Designing a minibinder for an MmcQ/YjbR family protein

The surface this binder covers, on an MmcQ/YjbR family DNA-binding protein from Jatrophihabitans, is built mostly of strands and loops, with aromatic and aliphatic side chains lying among lysines and aspartates. The 68-residue binder meets it with its first two helices and the loop between them. Every structure and every effect on binding described here is computed, not measured.

Target sequence: MDAYQALAYALGKPSAWADNPFGHDLDLAKVADKIFLFPSAGGGSLGDAHSISVKNTAEAVEEFKARHPAQAGPAPYLNKRLWVRVVLNGLAEEEICELIDDSYDQVLAGLPKSRRPATP

Starting binder: GEEEVKANLDRIFESAKNSPDKEEEFRALLGYFIDRFAAKNGMTPDELREKYADPLREFGERVRAALQ

Predicted structure:
């Protein structure tokens, strides 16, 4: 699964939407007004690898980094305790989808009830 | 050019201005923009910050106002 496919998966979640503050770069995936997926197809200081930055609890982030030290790194420009950058090459599709699901759920849990999407 | 930088900064502001996490999102989006735009244009992030100091300062003022 590459960064474009990861974004497409994320945008399938209830009330997820794409925002593009950068023009020609990959869209961000948002729920309400919060980012839950920050994808990258490479470039800049991040190198050429496709990656996603995702949110979780500090405990889950540390556990993931320990389990995948070759693919997990600090999420640039985001809270490094709660966000992790994950290089996608070599990860199972199911694991990437779980990372995205968990990020969506964490972002929802941080929203006021009035900002949460209606259940389908 | 400067017009493109201003347009991107406006998009970043509009993207994050209503976020419950707007301070973190402003910082993340700006950092990402600077990194990618500098690389795309063959300069370092510091060179970009120097070249476009005025629009970046104005953006920072808008952000501070939005955080008040």

Each variant is made from the incumbent, the best design so far, and compared with it. Edits are always to the binder.

1. Binder Pro20, in the connecting loop, rests against target Asp33, Lys34 and Arg115. What does Pro20→Asp do?

Prediction: Computed binding is about the same, so proline stays. The aspartate keeps the Lys34 contact and forms a salt bridge with Arg115, while binder Glu25 trades a hydrogen bond to the target's Ile35 backbone for a salt bridge with target Lys30. Gains and losses may cancel.

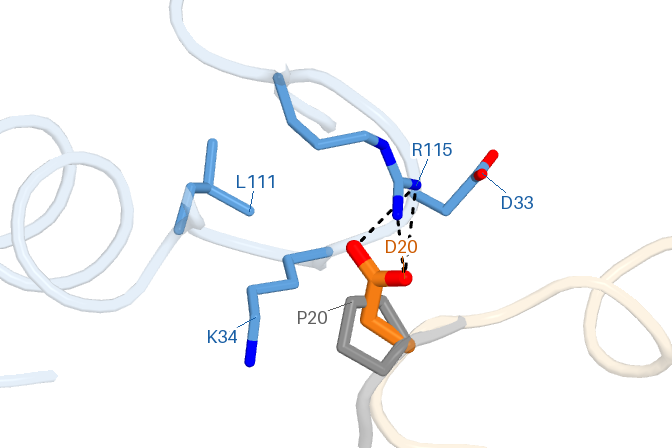
Pro20→Asp beside target Asp33, Lys34 and Arg115, with the old side chain gray, the new one orange and target residues blue. Dashes in these pictures mark polar contacts in a single prediction; the discussion ignores those that don't recur across predictions.

2. Binder Tyr32, on helix 2, lies against target Phe22 and Phe38. How does Tyr32→Thr fare?

Prediction: Computed binding goes up, and Thr32 is carried forward. Threonine touches the same phenylalanines, although binder Ile12 loses contact with target Phe22, and binder Arg36 with target Gly43. A compact side chain may fit more easily against these rings, but the contacts alone do not explain the gain.

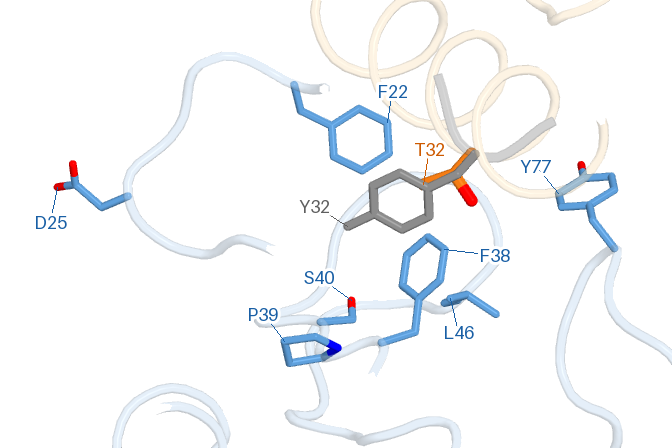
Tyr32→Thr with target Phe22, Phe38 and Tyr77.

3. Binder Glu24, on helix 2, touches target Leu78 and hydrogen-bonds to the backbone of target Asn79. What follows from Glu24→Thr?

Prediction: The variant is inferior by the score. Threonine makes no lasting contact, and binder Asp21 loses its salt bridge to target Lys34. Binder Glu25 again swaps its bond to target Ile35 for one to Lys30. Threonine is probably too short to reach where glutamate does.

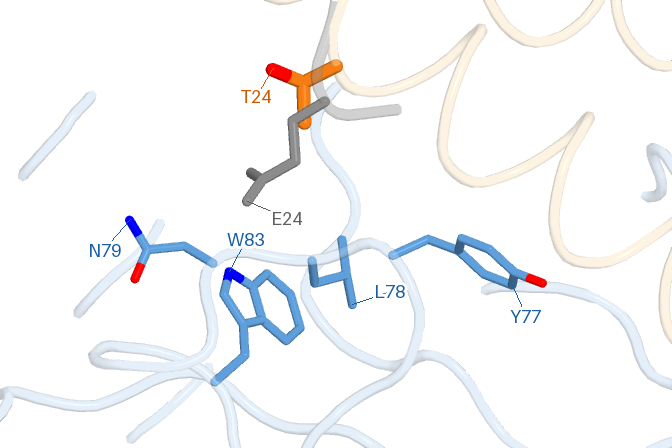
Glu24→Thr near target Leu78, Asn79 and Trp83.

4. Binder Arg11, on helix 1, contacts target Pro21 and Gly23, while Arg36, on helix 2, only grazes target Phe22, Phe38 and nearby residues. What happens with Arg11→Thr plus Arg36→Pro?

Prediction: Computed binding goes down sharply. The binder shifts, with Thr11 against target Pro21 and Phe22 and Pro36 just brushing target Asp25. Binder Asn8 and Ser15 lose hydrogen bonds, though Glu24 finds target Lys55 and Trp83. Proline may distort helix 2, but neither edit is tested alone.

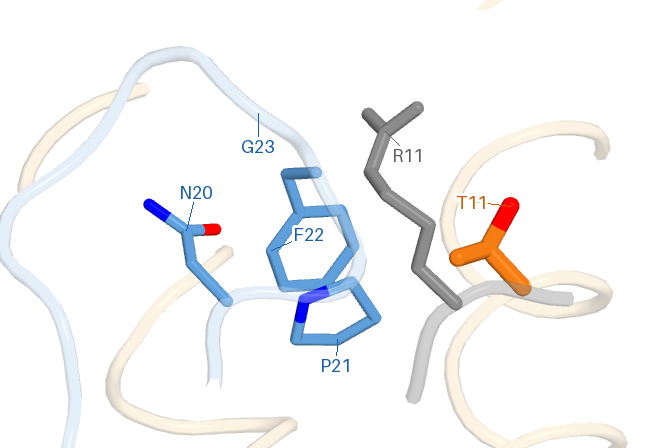
Arg11→Thr beside target Pro21, Phe22 and Gly23.

5. Binder Asn8, on helix 1, hydrogen-bonds to the backbone of target Pro21. Binder Glu25, on helix 2, leans on target Ile35 and bonds to its backbone. What comes of Asn8→Thr with Glu25→Gln?

Prediction: This variant is superior by the score and becomes the incumbent. Thr8 touches target Phe22. Gln25 stays against Ile35 and hydrogen-bonds to target Lys30 and the Asp33 backbone. Among other changes, binder Arg11 takes over the bond to Pro21, and binder Glu24 loses its bond to target Asn79. An amide both donates and accepts hydrogen bonds, which may suit this spot, though the gain belongs to the pair of edits.

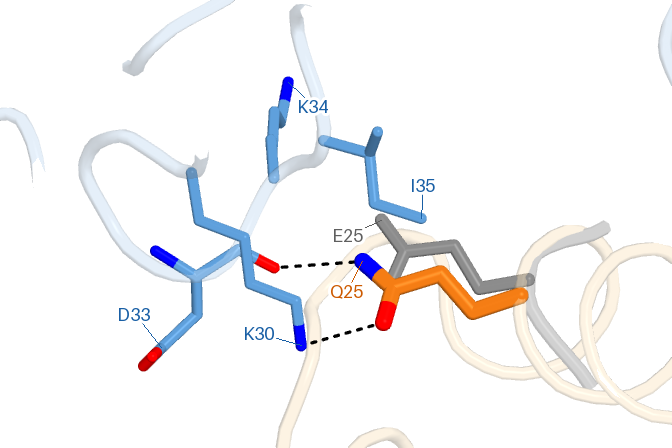
Glu25→Gln among target Lys30, Asp33, Lys34 and Ile35.

6. Binder Asp54, on helix 3, has no regular partner on the target. Does Asp54→Glu matter?

Prediction: Computed binding holds level, and the incumbent stays. Glutamate also makes no lasting contact and keeps the same charge, which probably explains the tie.

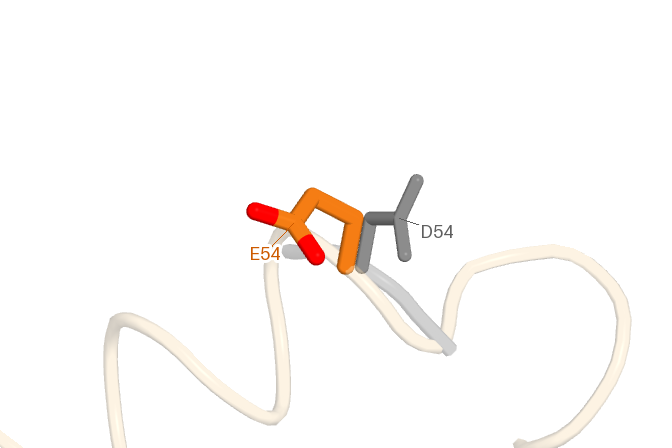
Asp54→Glu, with no target residue close enough to draw.

7. Binder Arg11 touches target Pro21 and bonds to its backbone, and binder Leu29, on helix 2, nestles against target Pro21, Phe22 and Phe38. How do Arg11→His and Leu29→Ile fare together?

Prediction: Computed binding goes down. Histidine still touches Pro21 but lacks the hydrogen bond, and isoleucine exchanges Phe38 for target Leu28. Either loss could be responsible.

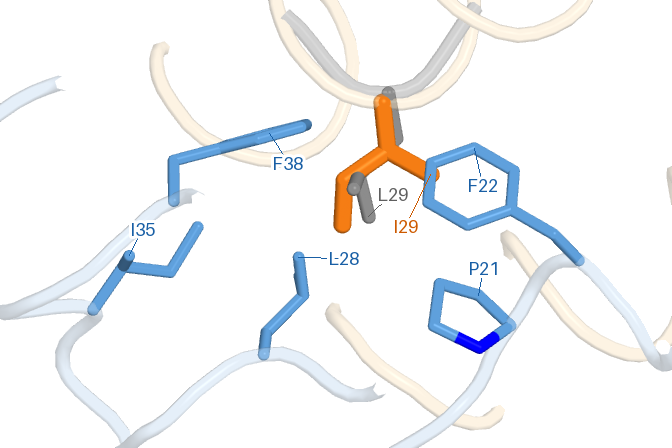
Leu29→Ile with target Pro21, Phe22, Leu28 and Phe38.

8. Binder Asp35, on helix 2, lies against target Tyr77 and hydrogen-bonds to it. What is the effect of Asp35→Tyr?

Prediction: Predicted binding is weaker. The new ring only skims Tyr77, so the likely cost is a hydrogen bond given up with little packing in return.

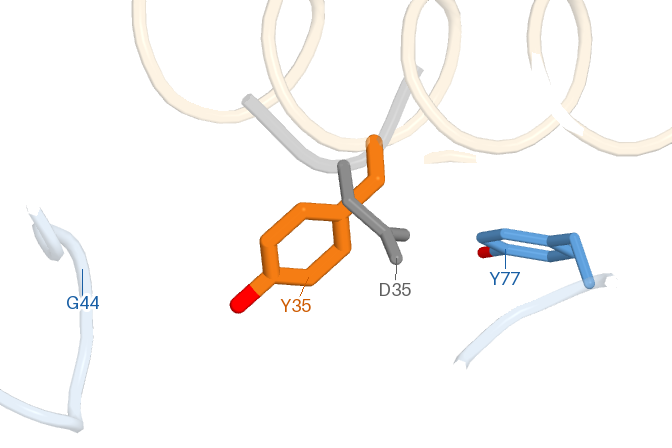
Asp35→Tyr near target Gly44 and Tyr77.

9. Binder Ala28, on helix 2, touches target Tyr77 and Leu78, while Lys51, on helix 3, makes no consistent contact. What do Ala28→Val and Lys51→Arg bring?

Prediction: Predicted binding is stronger, and both edits join the incumbent. Valine keeps alanine's partners and also reaches target Phe38. Arg51 stays off the interface, and binder Arg36 loses a bond to the target's Pro39 backbone. Better filling of a hydrophobic gap is a plausible reason, although the edits are not separated.

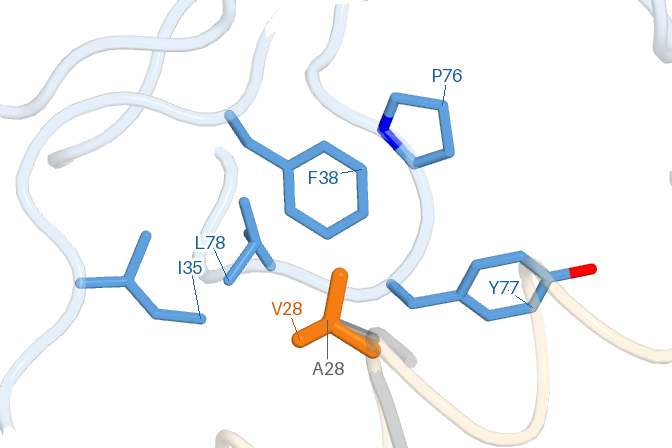
Ala28→Val among target Phe38, Tyr77 and Leu78.

10. Binder Lys6, on helix 1, does not steadily engage the target. What about Lys6→Arg?

Prediction: The two designs are about equal by the score, and lysine remains. Arginine finds no partner either, so one positive side chain seems as good as the other.

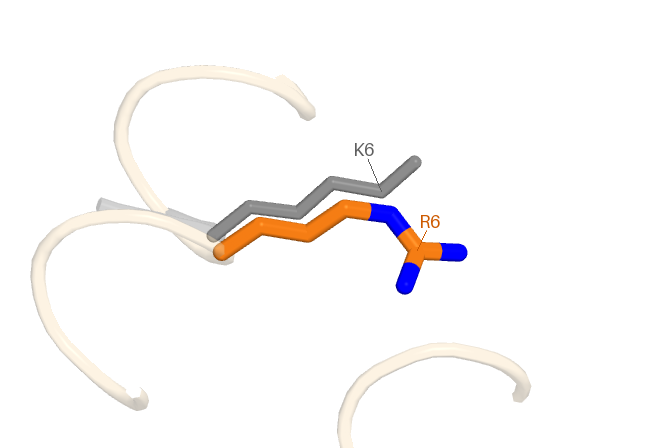
Lys6→Arg, with no target residue near enough to show.

11. Binder Asp46, on helix 3, also lacks a stable target contact. Does Asp46→Ala change anything?

Prediction: Computed binding is essentially unchanged, and the edit is not kept. Alanine stays clear of the target too, suggesting that this charge matters little to the interface.

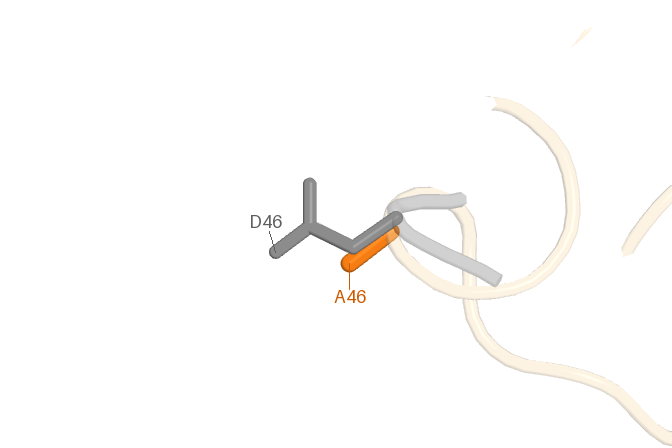
Asp46→Ala, with no target residue in drawing range.

12. Binder Val28 sits against target Phe38, Tyr77 and Leu78, and binder Leu29 against target Pro21, Phe22 and Phe38. What results from Val28→Ile with Leu29→Tyr?

Prediction: The variant is far inferior by the score. Both positions keep their partners, and tyrosine adds target Leu28, Ile35 and a hydrogen bond to Lys30. However, binder Ser15 loses its side-chain bond to that lysine, and binder Asp35 leaves Tyr77 for target Gly44 and Ser45. Added bulk at either position may crowd the interface.

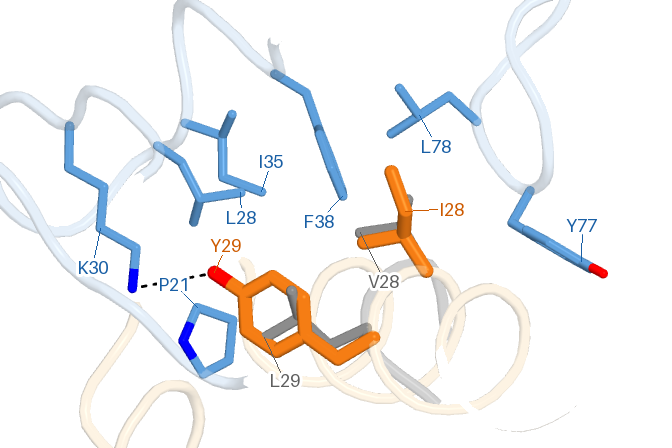
Val28→Ile and Leu29→Tyr with target Pro21, Lys30, Phe38 and Tyr77.

13. Binder Glu24 now touches only target Leu78. How does Glu24→Arg turn out?

Prediction: Predicted binding is much weaker. The binder cannot be placed reliably, so its contacts are unknown. Taken with the threonine variant, this suggests that glutamate's shape, its negative charge or both matter here.

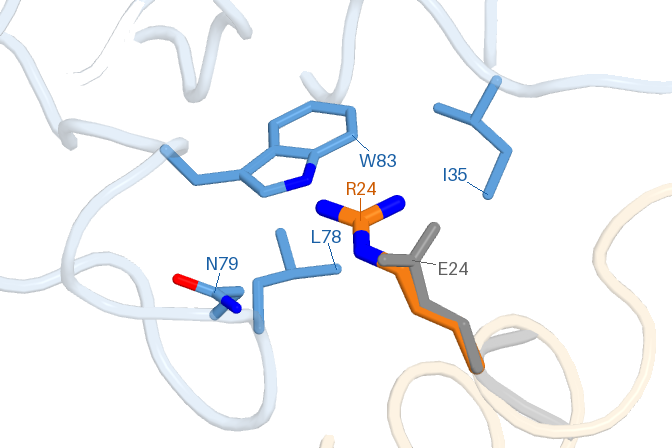
Glu24→Arg laid onto the incumbent's pose, near target Leu78, Asn79 and Trp83.

14. Binder Ser15, on helix 1, hydrogen-bonds to target Asp19 and Lys30 and touches Pro21. Binder Val28 meets target Phe38, Tyr77 and Leu78. What do Ser15→Asp and Val28→Arg do?

Prediction: Computed binding goes down steeply, and no trustworthy arrangement of the complex emerges. Aspartate could repel Asp19, and arginine would bring a long, charged group into a hydrophobic patch. Either might be enough.

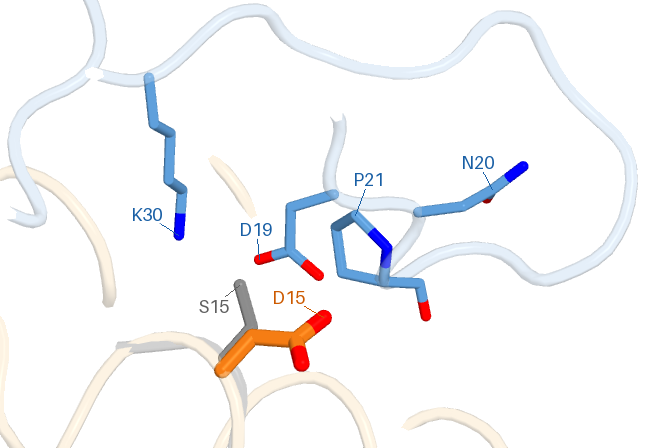
Ser15→Asp overlaid on the incumbent's pose, beside target Asp19, Pro21 and Lys30.

15. Binder Phe33, on helix 2, contacts target Phe22. What does Phe33→Tyr change?

Prediction: Predicted binding is about the same, so phenylalanine is retained. The tyrosine ring meets Phe22 as well, and its hydroxyl appears to add nothing.

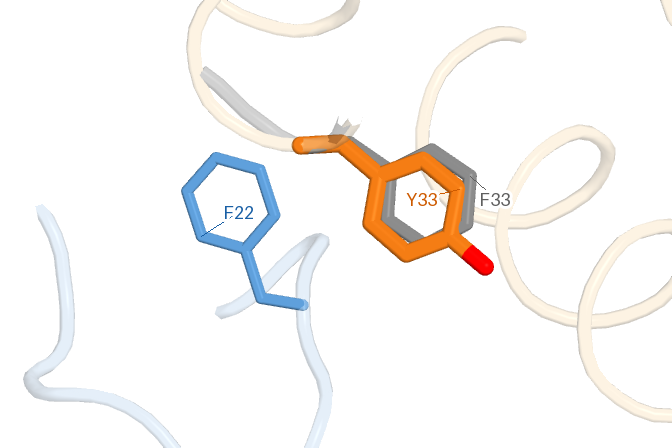
Phe33→Tyr next to target Phe22.

16. With binder Val28 against target Phe38, Tyr77 and Leu78, how does Val28→Ile fare alone?

Prediction: It is far inferior by the score. Isoleucine touches the same residues, and the backbone of binder Gly31 gains a hydrogen bond to Tyr77, so the contacts do not explain the drop. The space may be too tight for another carbon. This edit could account for the loss in variant 12, leaving the effect of Tyr29 unresolved.

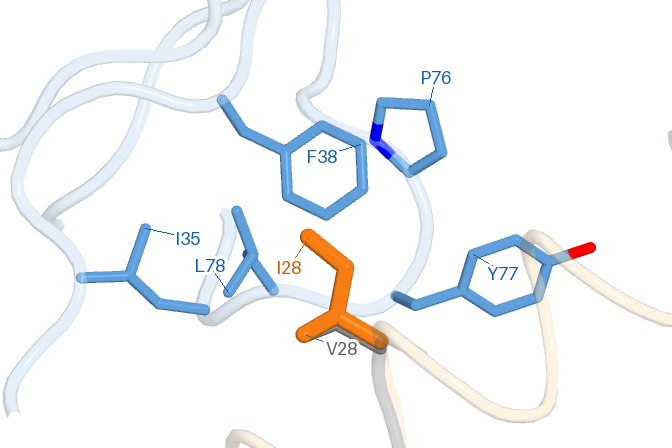
Val28→Ile among target Ile35, Phe38, Tyr77 and Leu78.

17. Binder Arg11 rests on target Pro21, and binder Glu24 on target Leu78. What follows from Arg11→Ile with Glu24→Trp?

Prediction: Predicted binding is far weaker, and the binder's position is too uncertain to read contacts from. The result agrees with the other replacements of Glu24, but Ile11 may contribute.

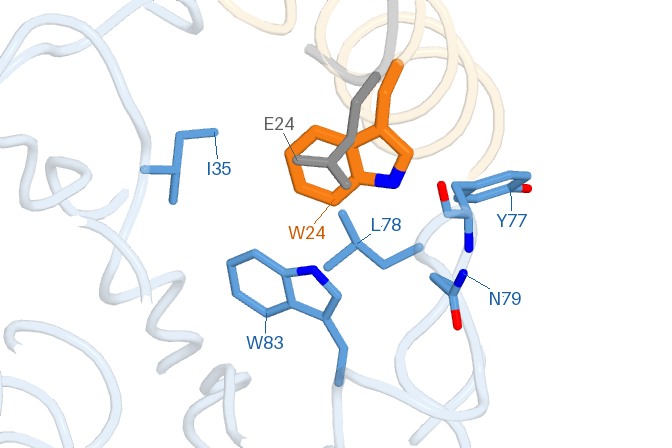
Glu24→Trp placed on the incumbent's pose, near target Leu78, Asn79 and Trp83.

18. Binder Gln25 bonds to target Lys30 and the Asp33 backbone and touches Ile35, while binder Val28 contacts target Phe38, Tyr77 and Leu78. What if Gln25→Glu and Val28→Ala restore the starting residues?

Prediction: Computed binding goes down a long way. Glutamate returns to the Ile35 backbone and gives up glutamine's hydrogen bonds, and alanine no longer reaches Phe38. Binder Glu24 and Arg36 regain bonds to the target backbone, apparently without compensating. At least one of Gln25 and Val28 seems important.

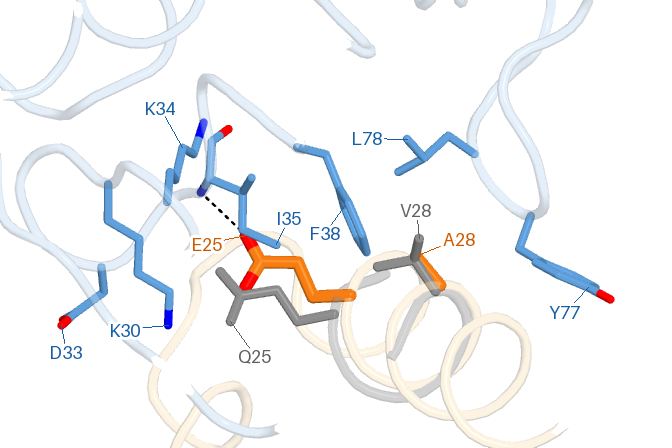
Gln25→Glu and Val28→Ala with target Lys30, Asp33, Ile35 and Phe38.

19. Binder Asp35 still touches and hydrogen-bonds to target Tyr77. How does Asp35→Tyr fare in the present incumbent?

Prediction: Predicted binding is weaker again. Tyrosine settles against target Gly44, and the backbone of binder Gly31 bonds to Tyr77. As in variant 8, losing the aspartate's hold on Tyr77 is the likely cost.

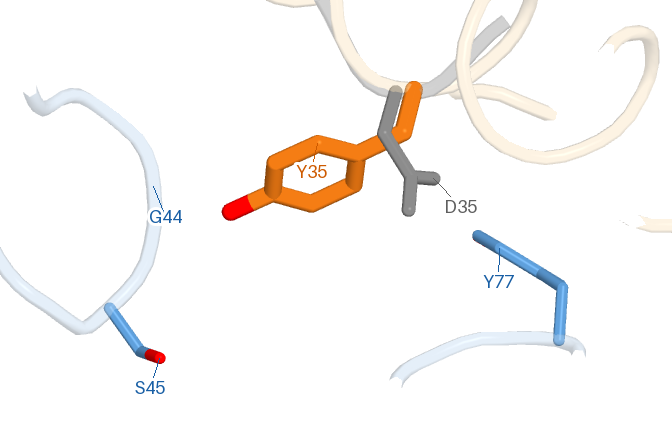
Asp35→Tyr near target Gly44, Ser45 and Tyr77.

The best design overall is variant 9, which carries Asn8→Thr, Glu25→Gln, Ala28→Val, Tyr32→Thr and Lys51→Arg. Its predicted binding is far stronger than the starting binder's, and its interface is modelled with confidence.

Final binder: GEEEVKATLDRIFESAKNSPDKEEQFRVLLGTFIDRFAAKNGMTPDELRERYADPLREFGERVRAALQ

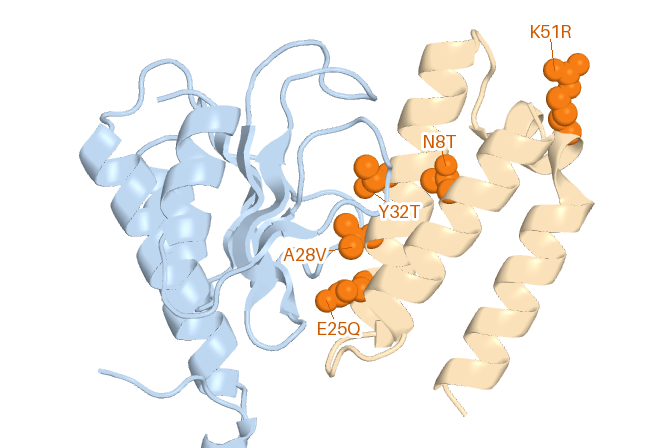
The final complex, with the target pale blue, the binder pale orange and side chains that differ from the start as orange spheres.

Against this target, the predictions favor closely fitted, modestly sized side chains on helix 2, covering target Pro21, Phe22, Phe38, Tyr77 and Leu78. Binder position 28 does best with valine, and even isoleucine is costly. Threonine is preferred to tyrosine at 32, leucine remains the choice at 29 though it is never edited alone, and either phenylalanine or tyrosine serves at 33.

Around that core, the favored design has polar partners: binder Ser15 for target Asp19 and Lys30, binder Gln25 for target Lys30 and the Asp33 backbone, and binder Asp35 for target Tyr77. It also keeps binder Glu24 beside target Leu78. The evidence for Ser15 and Gln25 comes from paired edits, whereas single edits support Glu24 and Asp35.

The predictions argue against extra bulk at binder position 28, threonine or arginine at 24, and tyrosine at 35. Less directly, they discourage aspartate at 15, tryptophan at 24 and proline at 36. The edits at 6, 46 and 54, which lack target contacts, make little difference, and added contacts do not by themselves mean stronger computed binding.